# Shaping a nanobody against RaiA

How does a binder grip a surface that mixes exposed strand backbone, hydrophobic side chains and charges? This site on the bacterial ribosome-associated translation inhibitor RaiA offers all three. Burying its nonpolar groups is generally favorable, but any polar group taken out of water needs a new partner.

The target sequence is: MLPVQITVRDFDLSPAVEDHIRKRAEKLTRVCRRVSSCRVVIELPQKHKHQGKLYNVRLDITVPGKELAVTRKCDEDIYVAIRDAFNAVERQLEEHSHIRQGRVKTHHHVMHGYVARLIAKEGYGFIRGVDGTEYYFSITNVHYPHFNQLLVGDAVEYTAEAVNEGWQAHHVVRERYNNHAEL

The starting nanobody is: EVQLLESGGGEVQPGGSLRLSCAASGFTLGRYVMSWYRQAPGKQREWVSTILPNGYFGYAESVKGRFTISRDNAKNTLYLQMSSLRAEDTAVYYCARVEPRRHDGTSGQAEFVWGQGTLVTVKP

Predicted structure:
């Protein structure tokens, strides 16, 4: 059974709300069976604000090799604050599970790097991101210029997709600031 | 002739700071991918930081939050500001320019123009 500790500060928690928390916590094991503990802290932050009752819900979740912590979720409706906190943790657990299982994860932000290697005969290459990660790409991933016009050393923009044992770059575009005219 | 000359290394105590410089000649530094690498005794050269022509930059996880890459294009100089130095940061630090290469239907791999390096020693 998943150990769940509920700490409530500065108000009384109804049995109905407590049951709701425990049911939501139980669902975490369906997202990731390796969840080993769940701590829920609910409080009403004191008078730094002139707003009404704002419930603050914090979750501390432990999985092997990582502790996940949800940044506080606040709402005047305690059920909404609880929902938002657990939804955020569930997304983190799904991401953690996908990475460990090699499932697809996509970065939607534009990323930046440079062409580190080209295997032109086979129609593929690798980008070194500014994050230090290598990203595979092929002719079909290059938007501009044509693959055969790319140079090793070209700075590029791209998006990334997690694949079985690495990352694949998509929508690869050479950046304007490249100056390789001497080639 | 393309040349890179590093300076600013030296001995520091743990927690200390150093600023490394890499003066570039023979090319316009801001138009190239520039990196810092380091090599500790008995180890392979490892990546530290990269800055792209458009100003985006990144760091190896081991130095993130402690090191800052920057450049001054008017002085044609790359910098590495190092702070909170630790014994494991002891290494020769190299400035590197990614050399542009045209592929000709065969494989091509990034090559670098390297400086001679500057030694950083953090006392245990």
């Amino acid at each position: 059974m998943l150990p769940v500790q509920i700490t409530v500060r500065d108000f009384d928690l109804s049995p109905a709300v407590e049951d709701h928390i425990r049911k939501r916590a139980e669902k975490l094991t369906r997202v990731c069976r390796r969840v080993s503990s769940c701590r829920v802290v609910i409080e009403l932050p004191q008078k730094h604000k002139h707003q009404g009752k704002l419930y603050n819900v914090r979750l501390d979740i432990t999985v092997p090799g990582k502790e996940l912590a949800v940044t506080r979720k606040c709402d005047e409706d305690i059920y909404v604050a609880i929902r938002d906190a657990f939804n955020a943790v569930e997304r983190q657990l799904e991401e953690h599970s996908h990475i460990r299982q090699g499932r697809v994860k996509t970065h939607h932000h534009v990323m930046h790097g440079y062409v580190a290697r080209l295997i032109a005969k086979e129609g593929y290459g690798f980008i070194r991101g500014v994050d230090g990660t290598e990203y595979y790409f092929s002719i079909t991933n290059v938007h501009y210029p044509h693959f055969n016009q790319l140079l090793v050393g070209d700075a590029v923009e791209y998006t990334a997709e997690a694949v079985n044992e690495g990352w694949q770059a998509h929508h690869v575009v050479r950046e304007r600031y490249n100056n390789h005219a001497e080639l | 002739e393309v040349q890179l000359l590093e300076s600013g290394g030296g001995e520091v105590q743990p927690g200390g700071s150093l600023r490394l410089s890499c003066a570039a000649s023979g090319f316009t530094l801001g138009r190239y991918v520039m990196s810092w690498y380091r090599q500790a005794p008995g180890k392979q050269r490892e990546w530290v930081s990269t800055i792209l022509p458009n100003g985006y930059f990144g760091y190896a996880e081991s130095v993130k939050g402690r090191f800052t890459i920057s450049r001054d294009n008017a002085k044609n100089t790359l910098y590495l500001q190092m702070s909170s130095l630790r014994a494991e940061d002891t290494a020769v630090y190299y400035c590197a320019r990614v050399e542009p290469r045209r592929h000709d239907g065969t494989s091509g791999q990034a090559e670098f123009v390297w400086g001679q390096g500057t030694l950083v020693t953090v006392k245990p």

Every structure and binding outcome here comes from prediction, and none has been measured. Residues are numbered sequentially along each chain, without an antibody numbering scheme.

At the start, the nanobody's CDR1 and CDR2 loops meet target residues including His112, Tyr114, Val130 and Tyr177, while CDR3 runs along the target from Ala116 to Lys121 and reaches Val152. Each mutant is built on and compared with the current lead, the best design so far. All mutations are in the binder.

## 1. What does arginine in place of Pro53 do?

It is predicted to be severely damaging. Pro53 in CDR2 rests against target Tyr177, whereas the mutant cannot be placed reliably on the target. A long, charged chain may be a poor substitute for a compact ring that also restrains the loop. The starting design remains the lead.

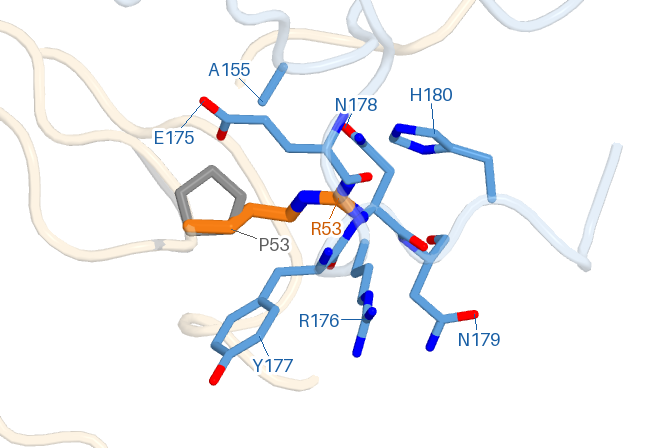
Arginine in place of Pro53, overlaid on the earlier pose near target Ala155 and Tyr177, with the old side chain gray, the new one orange and target residues blue. Each close-up shows one of several predicted models, with close polar atoms joined by dashes; only those that persist from model to model count as bonds in the text.

## 2. How does alanine in place of His103 fare?

The modelled interface improves, and this mutant becomes the current lead. His103 in CDR3 touches target Leu118, Ala120 and Asn148, hydrogen bonding to the Asn148 backbone. Alanine keeps only Leu118, and binder Gly105 loses its backbone bond to target Lys121. These losses do not explain the gain, though a smaller residue may fit with less strain.

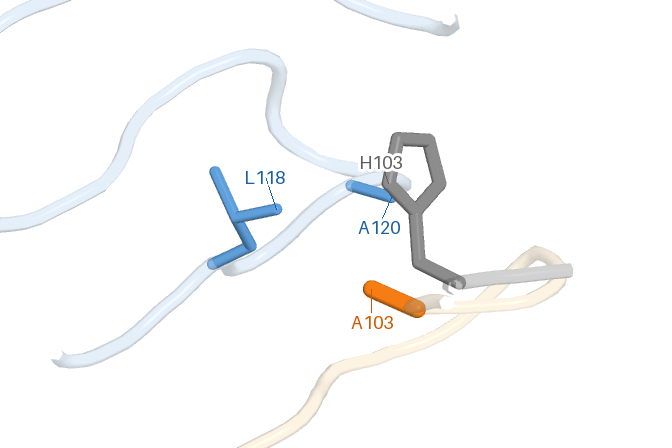
Alanine in place of His103 near target Leu118 and Ala120, with the old binder overlaid on the new pose.

## 3. What follows from arginine in place of Pro100?

The modelled interaction gets stronger, so the mutation is kept. In the current lead, this CDR3 proline only grazes target Val152, while arginine lies against target Gly153 and Leu183. Its longer side chain probably reaches surface that proline leaves uncovered.

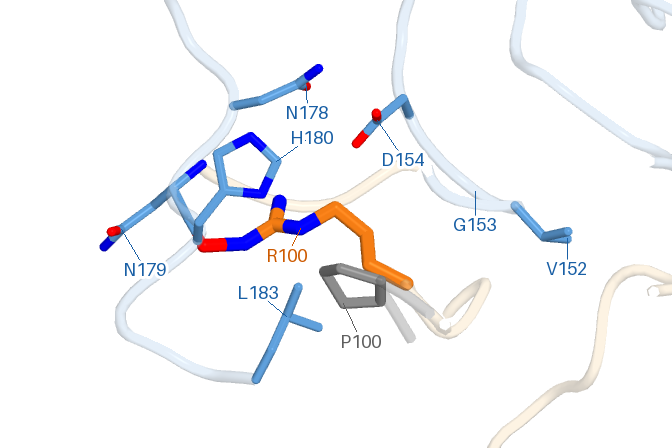
Arginine in place of Pro100, beside target Val152, Gly153, Asp154 and Leu183.

## 4. What about glycine in place of Arg100?

The modelled interface deteriorates, and Arg100 stays. Packing against target Gly153 and Leu183 gives way to faint contact with Val152 and Gly153, and binder Ala103 loses target Leu118. Removing the side chain likely sacrifices packing and loosens the loop.

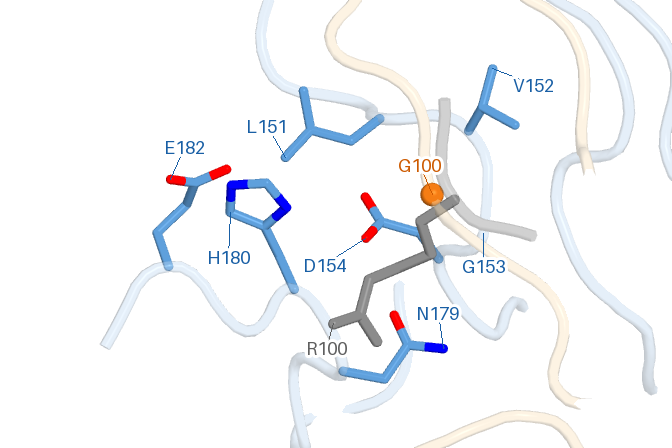
Glycine in place of Arg100, beside target Leu151, Val152, Gly153 and Asp154.

## 5. How do glutamine in place of Arg31, lysine in place of Asn54 and phenylalanine in place of Tyr59 combine?

Together they are predicted to be advantageous, and all three carry forward. In CDR2, Lys54 packs against target Glu175, with which asparagine makes a hydrogen bond. Positions 31 and 59 remain marginal, near target Tyr177 and Val130 respectively. Attraction between lysine and glutamate is plausible, but no single mutation can be credited.

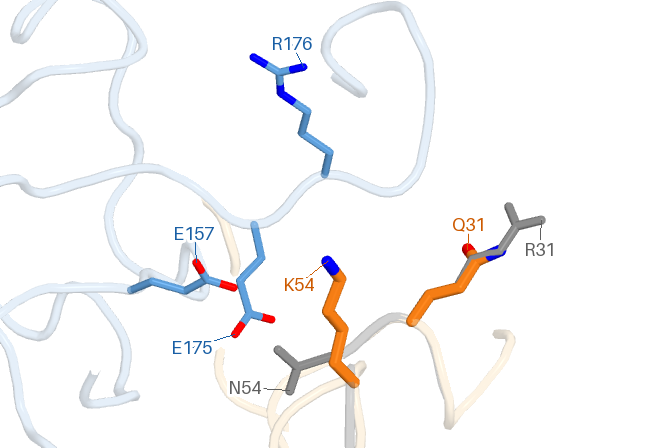
Lysine in place of Asn54 and glutamine in place of Arg31, with target Glu157, Glu175 and Arg176, the old binder overlaid on the new pose.

## 6. What happens with leucine in place of Arg100?

The mutation is predicted to be tolerated, without displacing the current lead. Arg100 now contacts target Leu151 and Gly153 and forms a salt bridge with Asp154. Leucine retains only Gly153 yet does about as well. Taken with the glycine result, this suggests that bulk matters more here than charge.

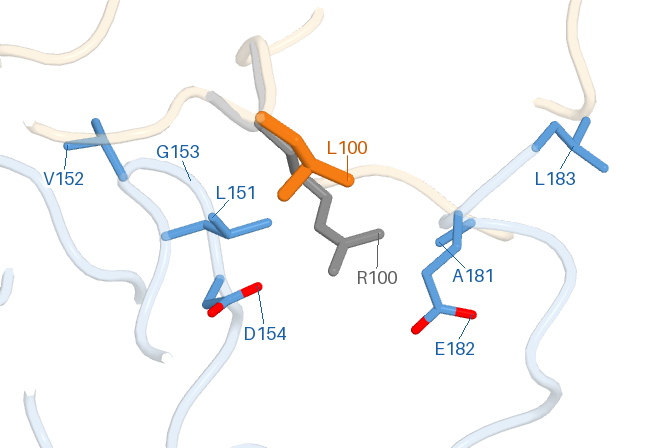
Leucine in place of Arg100, near target Leu151, Gly153 and Asp154.

## 7. What is the effect of glutamine in place of Leu52?

The modelled interaction gets weaker, so leucine is retained. Both side chains reach from CDR2 to target His112, Gly113 and Val130. Glutamine adds a hydrogen bond to the Gly113 backbone, the pose shifts, and binder Val33 picks up target Ala155. The added contacts may not repay the cost of burying a polar amide.

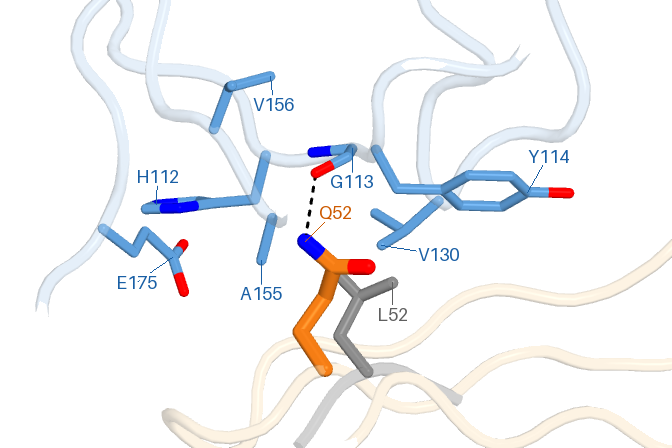
Glutamine in place of Leu52, among target His112, Gly113 and Val130.

## 8. What comes of asparagine in place of Lys54, proline in place of Val98 and serine in place of Thr106?

The modelled interface deteriorates sharply, and none is kept. Asn54 regains its hydrogen bond to target Glu175, Pro98 still meets target Tyr114, and position 106 has no lasting contact either way. The contacts leave the drop unexplained. Proline could distort the base of CDR3, but it is not tested alone.

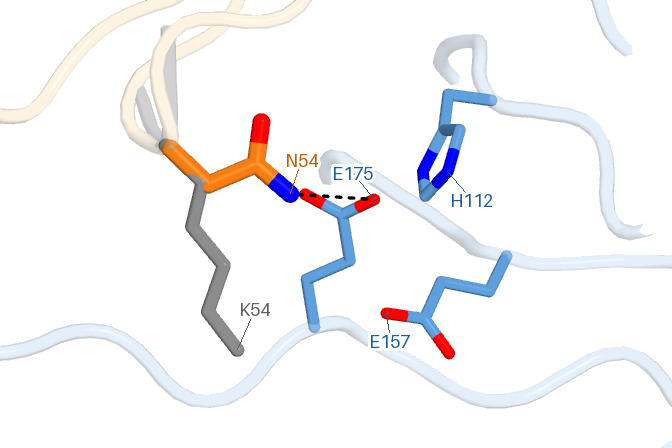
Asparagine in place of Lys54 near target Glu157 and Glu175, with the old binder overlaid on the new pose.

## 9. How does serine in place of Arg101 compare?

The modelled interaction is about the same, and the current lead stands. Either residue hydrogen bonds through its backbone to that of target Val152, which probably explains why this CDR3 side chain can shrink.

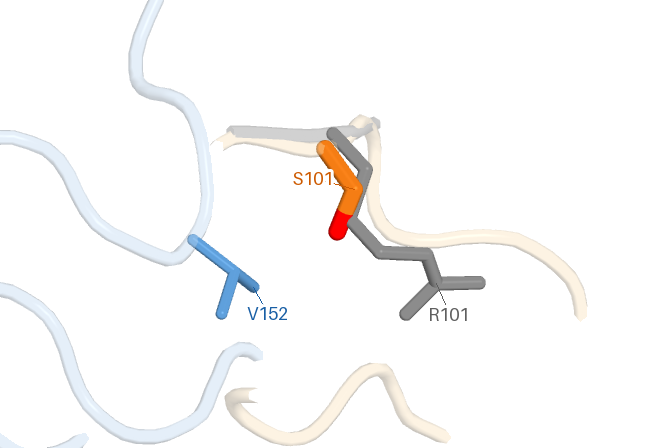
Serine in place of Arg101, next to target Val152.

## 10. What does tryptophan in place of Gln31 do?

It is predicted to be tolerated, with no advantage, so Gln31 remains. Glutamine in CDR1 just brushes target Tyr177, while tryptophan lies against Asn178 and Ala181. Contacts this near the end of the target chain may contribute little.

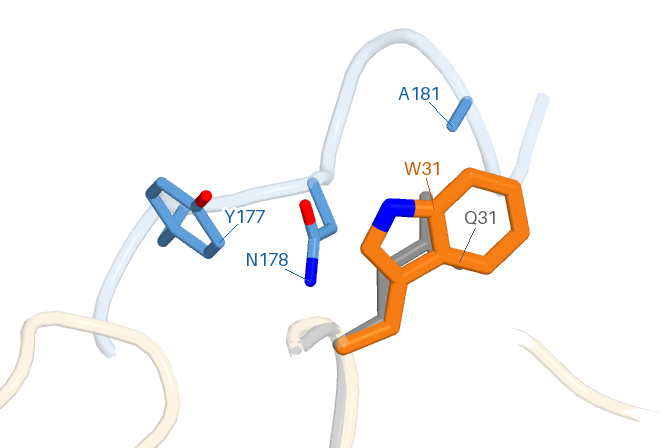
Tryptophan in place of Gln31 near target Tyr177, Asn178 and Ala181, with the old binder overlaid on the new pose.

## 11. What about tryptophan in place of Val33, tyrosine in place of Phe59 and serine in place of Arg100?

This combination is predicted to be highly damaging and is dropped. In the current lead, Val33 meets target Tyr114, Phe59 skims Val130, and Arg100 engages Leu151, Gly153 and Asp154. The mutant has no dependable pose. Tryptophan may crowd the interface while serine removes bulk, but their effects cannot be separated.

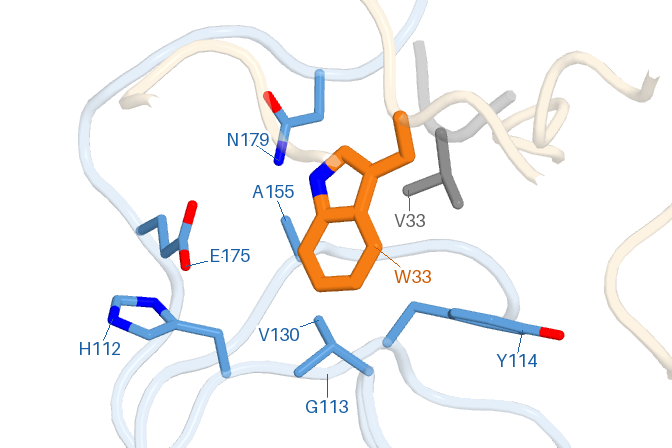
Tryptophan in place of Val33, near target Gly113, Tyr114 and Ala155.

## 12. How do tyrosine in place of Phe57, glycine in place of Gln109 and leucine in place of Ala110 fare?

The modelled interface holds level, leaving the current lead in place. Gly109 gives up close packing with target Arg117, while Leu110 adds target Tyr114 and preserves the backbone bond to Ala116. Position 57 stays peripheral. The pose shifts, and binder Trp47 loses target Asp131, so gains and losses may cancel.

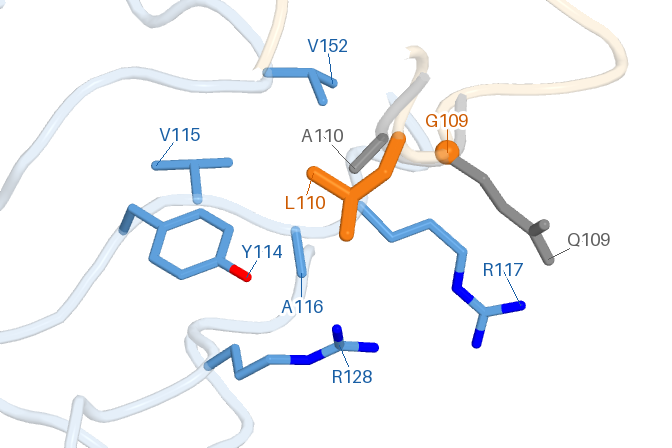
Leucine in place of Ala110 and glycine in place of Gln109, along target Tyr114, Ala116 and Arg117.

## 13. What follows from tryptophan in place of Tyr56?

Predicted binding hardly changes, and Tyr56 is kept. Both rings lean from CDR2 onto target His112, and tryptophan also hydrogen bonds to it. That bond may merely replace one with water.

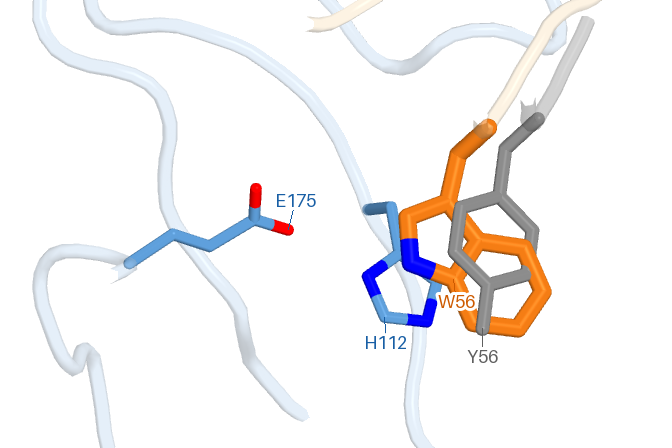
Tryptophan in place of Tyr56, beside target His112 and Glu175.

## 14. What happens with tyrosine in place of Arg101?

Tyrosine is predicted to be tolerated but is not carried forward. It keeps the backbone bond to target Val152 and adds packing there. Binder Phe57 also gains target Glu67, and binder Arg102 bonds to the backbone of target Asn148. As with serine, the backbone seems to be what counts at position 101.

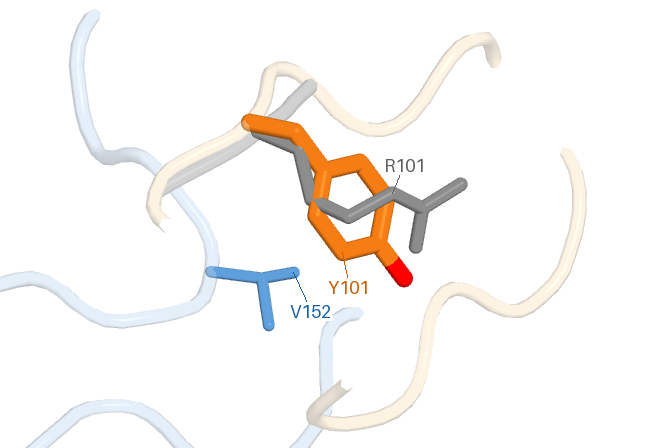
Tyrosine in place of Arg101 near target Val152, with the old binder overlaid on the new pose.

## 15. What comes of phenylalanine in place of Gly58, leucine in place of Phe59 and asparagine in place of Arg100?

The modelled interaction gets much weaker, and the current lead stays. Gly58 and Phe59 scarcely reach target Val130, while Arg100 meets target Leu151, Gly153 and Asp154. No trustworthy pose emerges for comparison. A ring at position 58 could disturb CDR2, although the other mutations may contribute.

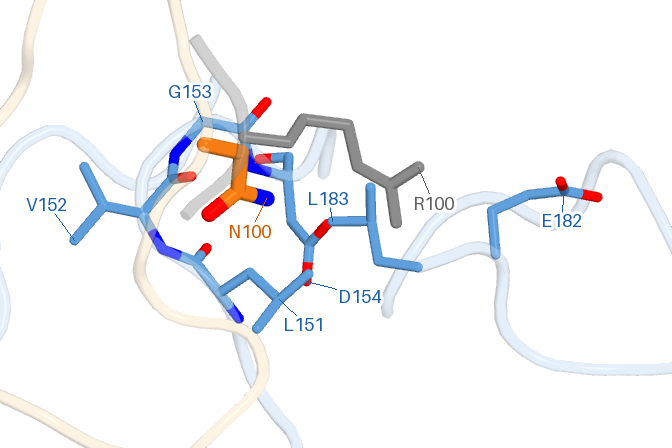
Asparagine in place of Arg100, overlaid on the earlier pose near target Leu151, Gly153 and Asp154.

## 16. How do threonine in place of Phe57, proline in place of Ala103 and valine in place of Gly108 combine?

They are predicted to be damaging and are set aside. Pro103 adds target Ala120 to its Leu118 contact, Val108 keeps the backbone bond to target Leu118 and gains Val152, and position 57 still grazes target Val130. The pose shifts. The contacts give no clear cause, though proline and valine might restrict CDR3 unfavorably.

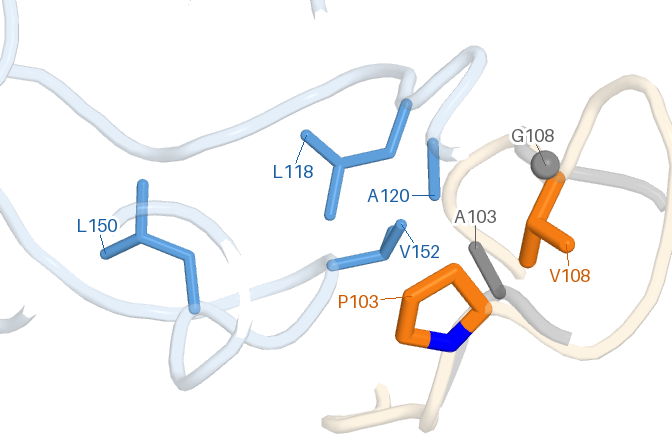
Valine in place of Gly108 and proline in place of Ala103, near target Leu118, Ala120 and Val152.

## 17. What do serine in place of Leu52, tryptophan in place of Phe57 and phenylalanine in place of Glu99 do?

The modelled interface deteriorates greatly, so the current lead is unchanged. Ser52 keeps target His112 but loses Gly113 and Val130, and position 57 loses its faint contact. Glu99 only brushes target Val152 and Gly153, whereas Phe99 meets Gly113, Tyr114 and Ala155 in a different pose. Losing leucine fits the glutamine result, but the new rings may also displace the binder.

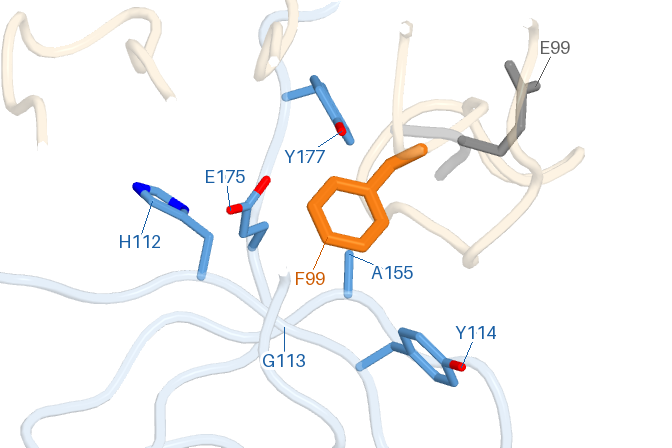
Phenylalanine in place of Glu99 near target Gly113, Tyr114 and Ala155, with the old binder overlaid on the new pose.

## 18. What about glutamate in place of Tyr56, arginine in place of Gly58 and valine in place of Phe59?

The modelled interaction becomes far weaker, and the mutant is discarded. Glu56 still touches target His112, Arg58 presses on Val130 and Asp131, and Val59 has no stable contact. As the pose shifts, binder Arg100 bonds to target Tyr177 and binder Ser107 meets target Ile119, but framework Trp47 loses target Asp131 and Gly132. Arg58 may push that tryptophan away, though its effect is not isolated.

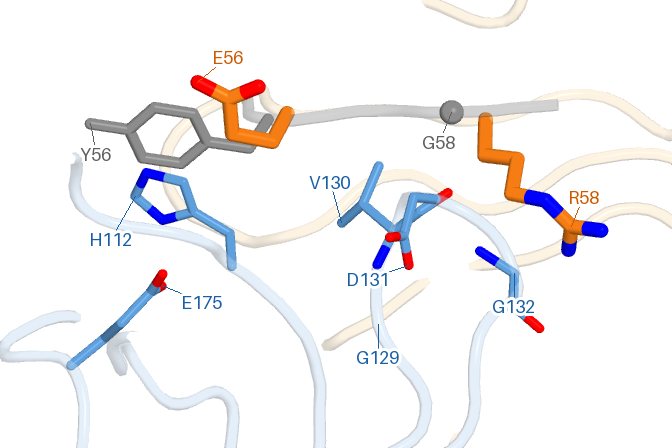
Glutamate in place of Tyr56 and arginine in place of Gly58, near target His112, Val130, Asp131 and Gly132.

## Which design comes out ahead?

Mutant 5 is the best overall, with a modelled interface that is confident and far better than the starting one. It carries Gln31, Lys54, Phe59, Arg100 and Ala103.

Its sequence is: EVQLLESGGGEVQPGGSLRLSCAASGFTLGQYVMSWYRQAPGKQREWVSTILPKGYFGFAESVKGRFTISRDNAKNTLYLQMSSLRAEDTAVYYCARVERRRADGTSGQAEFVWGQGTLVTVKP

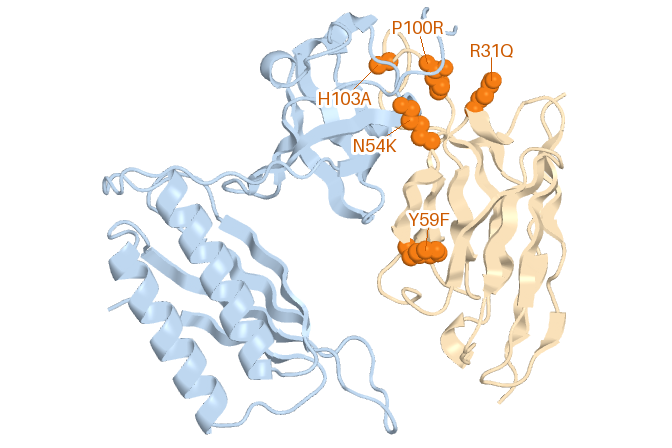
The whole final complex, with the target pale blue, the binder pale orange and side chains that differ from the start as orange spheres.

## What does this target want from a binder?

The predictions favor a hydrophobic core, with binder Val33, Thr50 and Val98 around target Tyr114 and a nonpolar Leu52 against target His112, Gly113 and Val130. Around it, binder Trp47 covers target Asp131 and Gly132, compact Pro53 meets target Ala155 and Tyr177, and Lys54 lies by target Glu175. Either tyrosine or tryptophan at binder position 56 suits target His112.

In CDR3, they favor backbone hydrogen bonds from positions 101, 108 and 110 to target Val152, Leu118 and Ala116 respectively, with considerable freedom of side chain at 101. Position 100 does best with a sizeable residue such as arginine or leucine, and alanine is preferred to histidine at 103.

The models argue against arginine at 53, glutamine at 52 and glycine at 100. Bulk at 33 or 58 and proline at 98 or 103 are also suspect, though only from combined mutations. Extra contacts alone do not ensure stronger predicted binding, especially when the pose moves to accommodate them.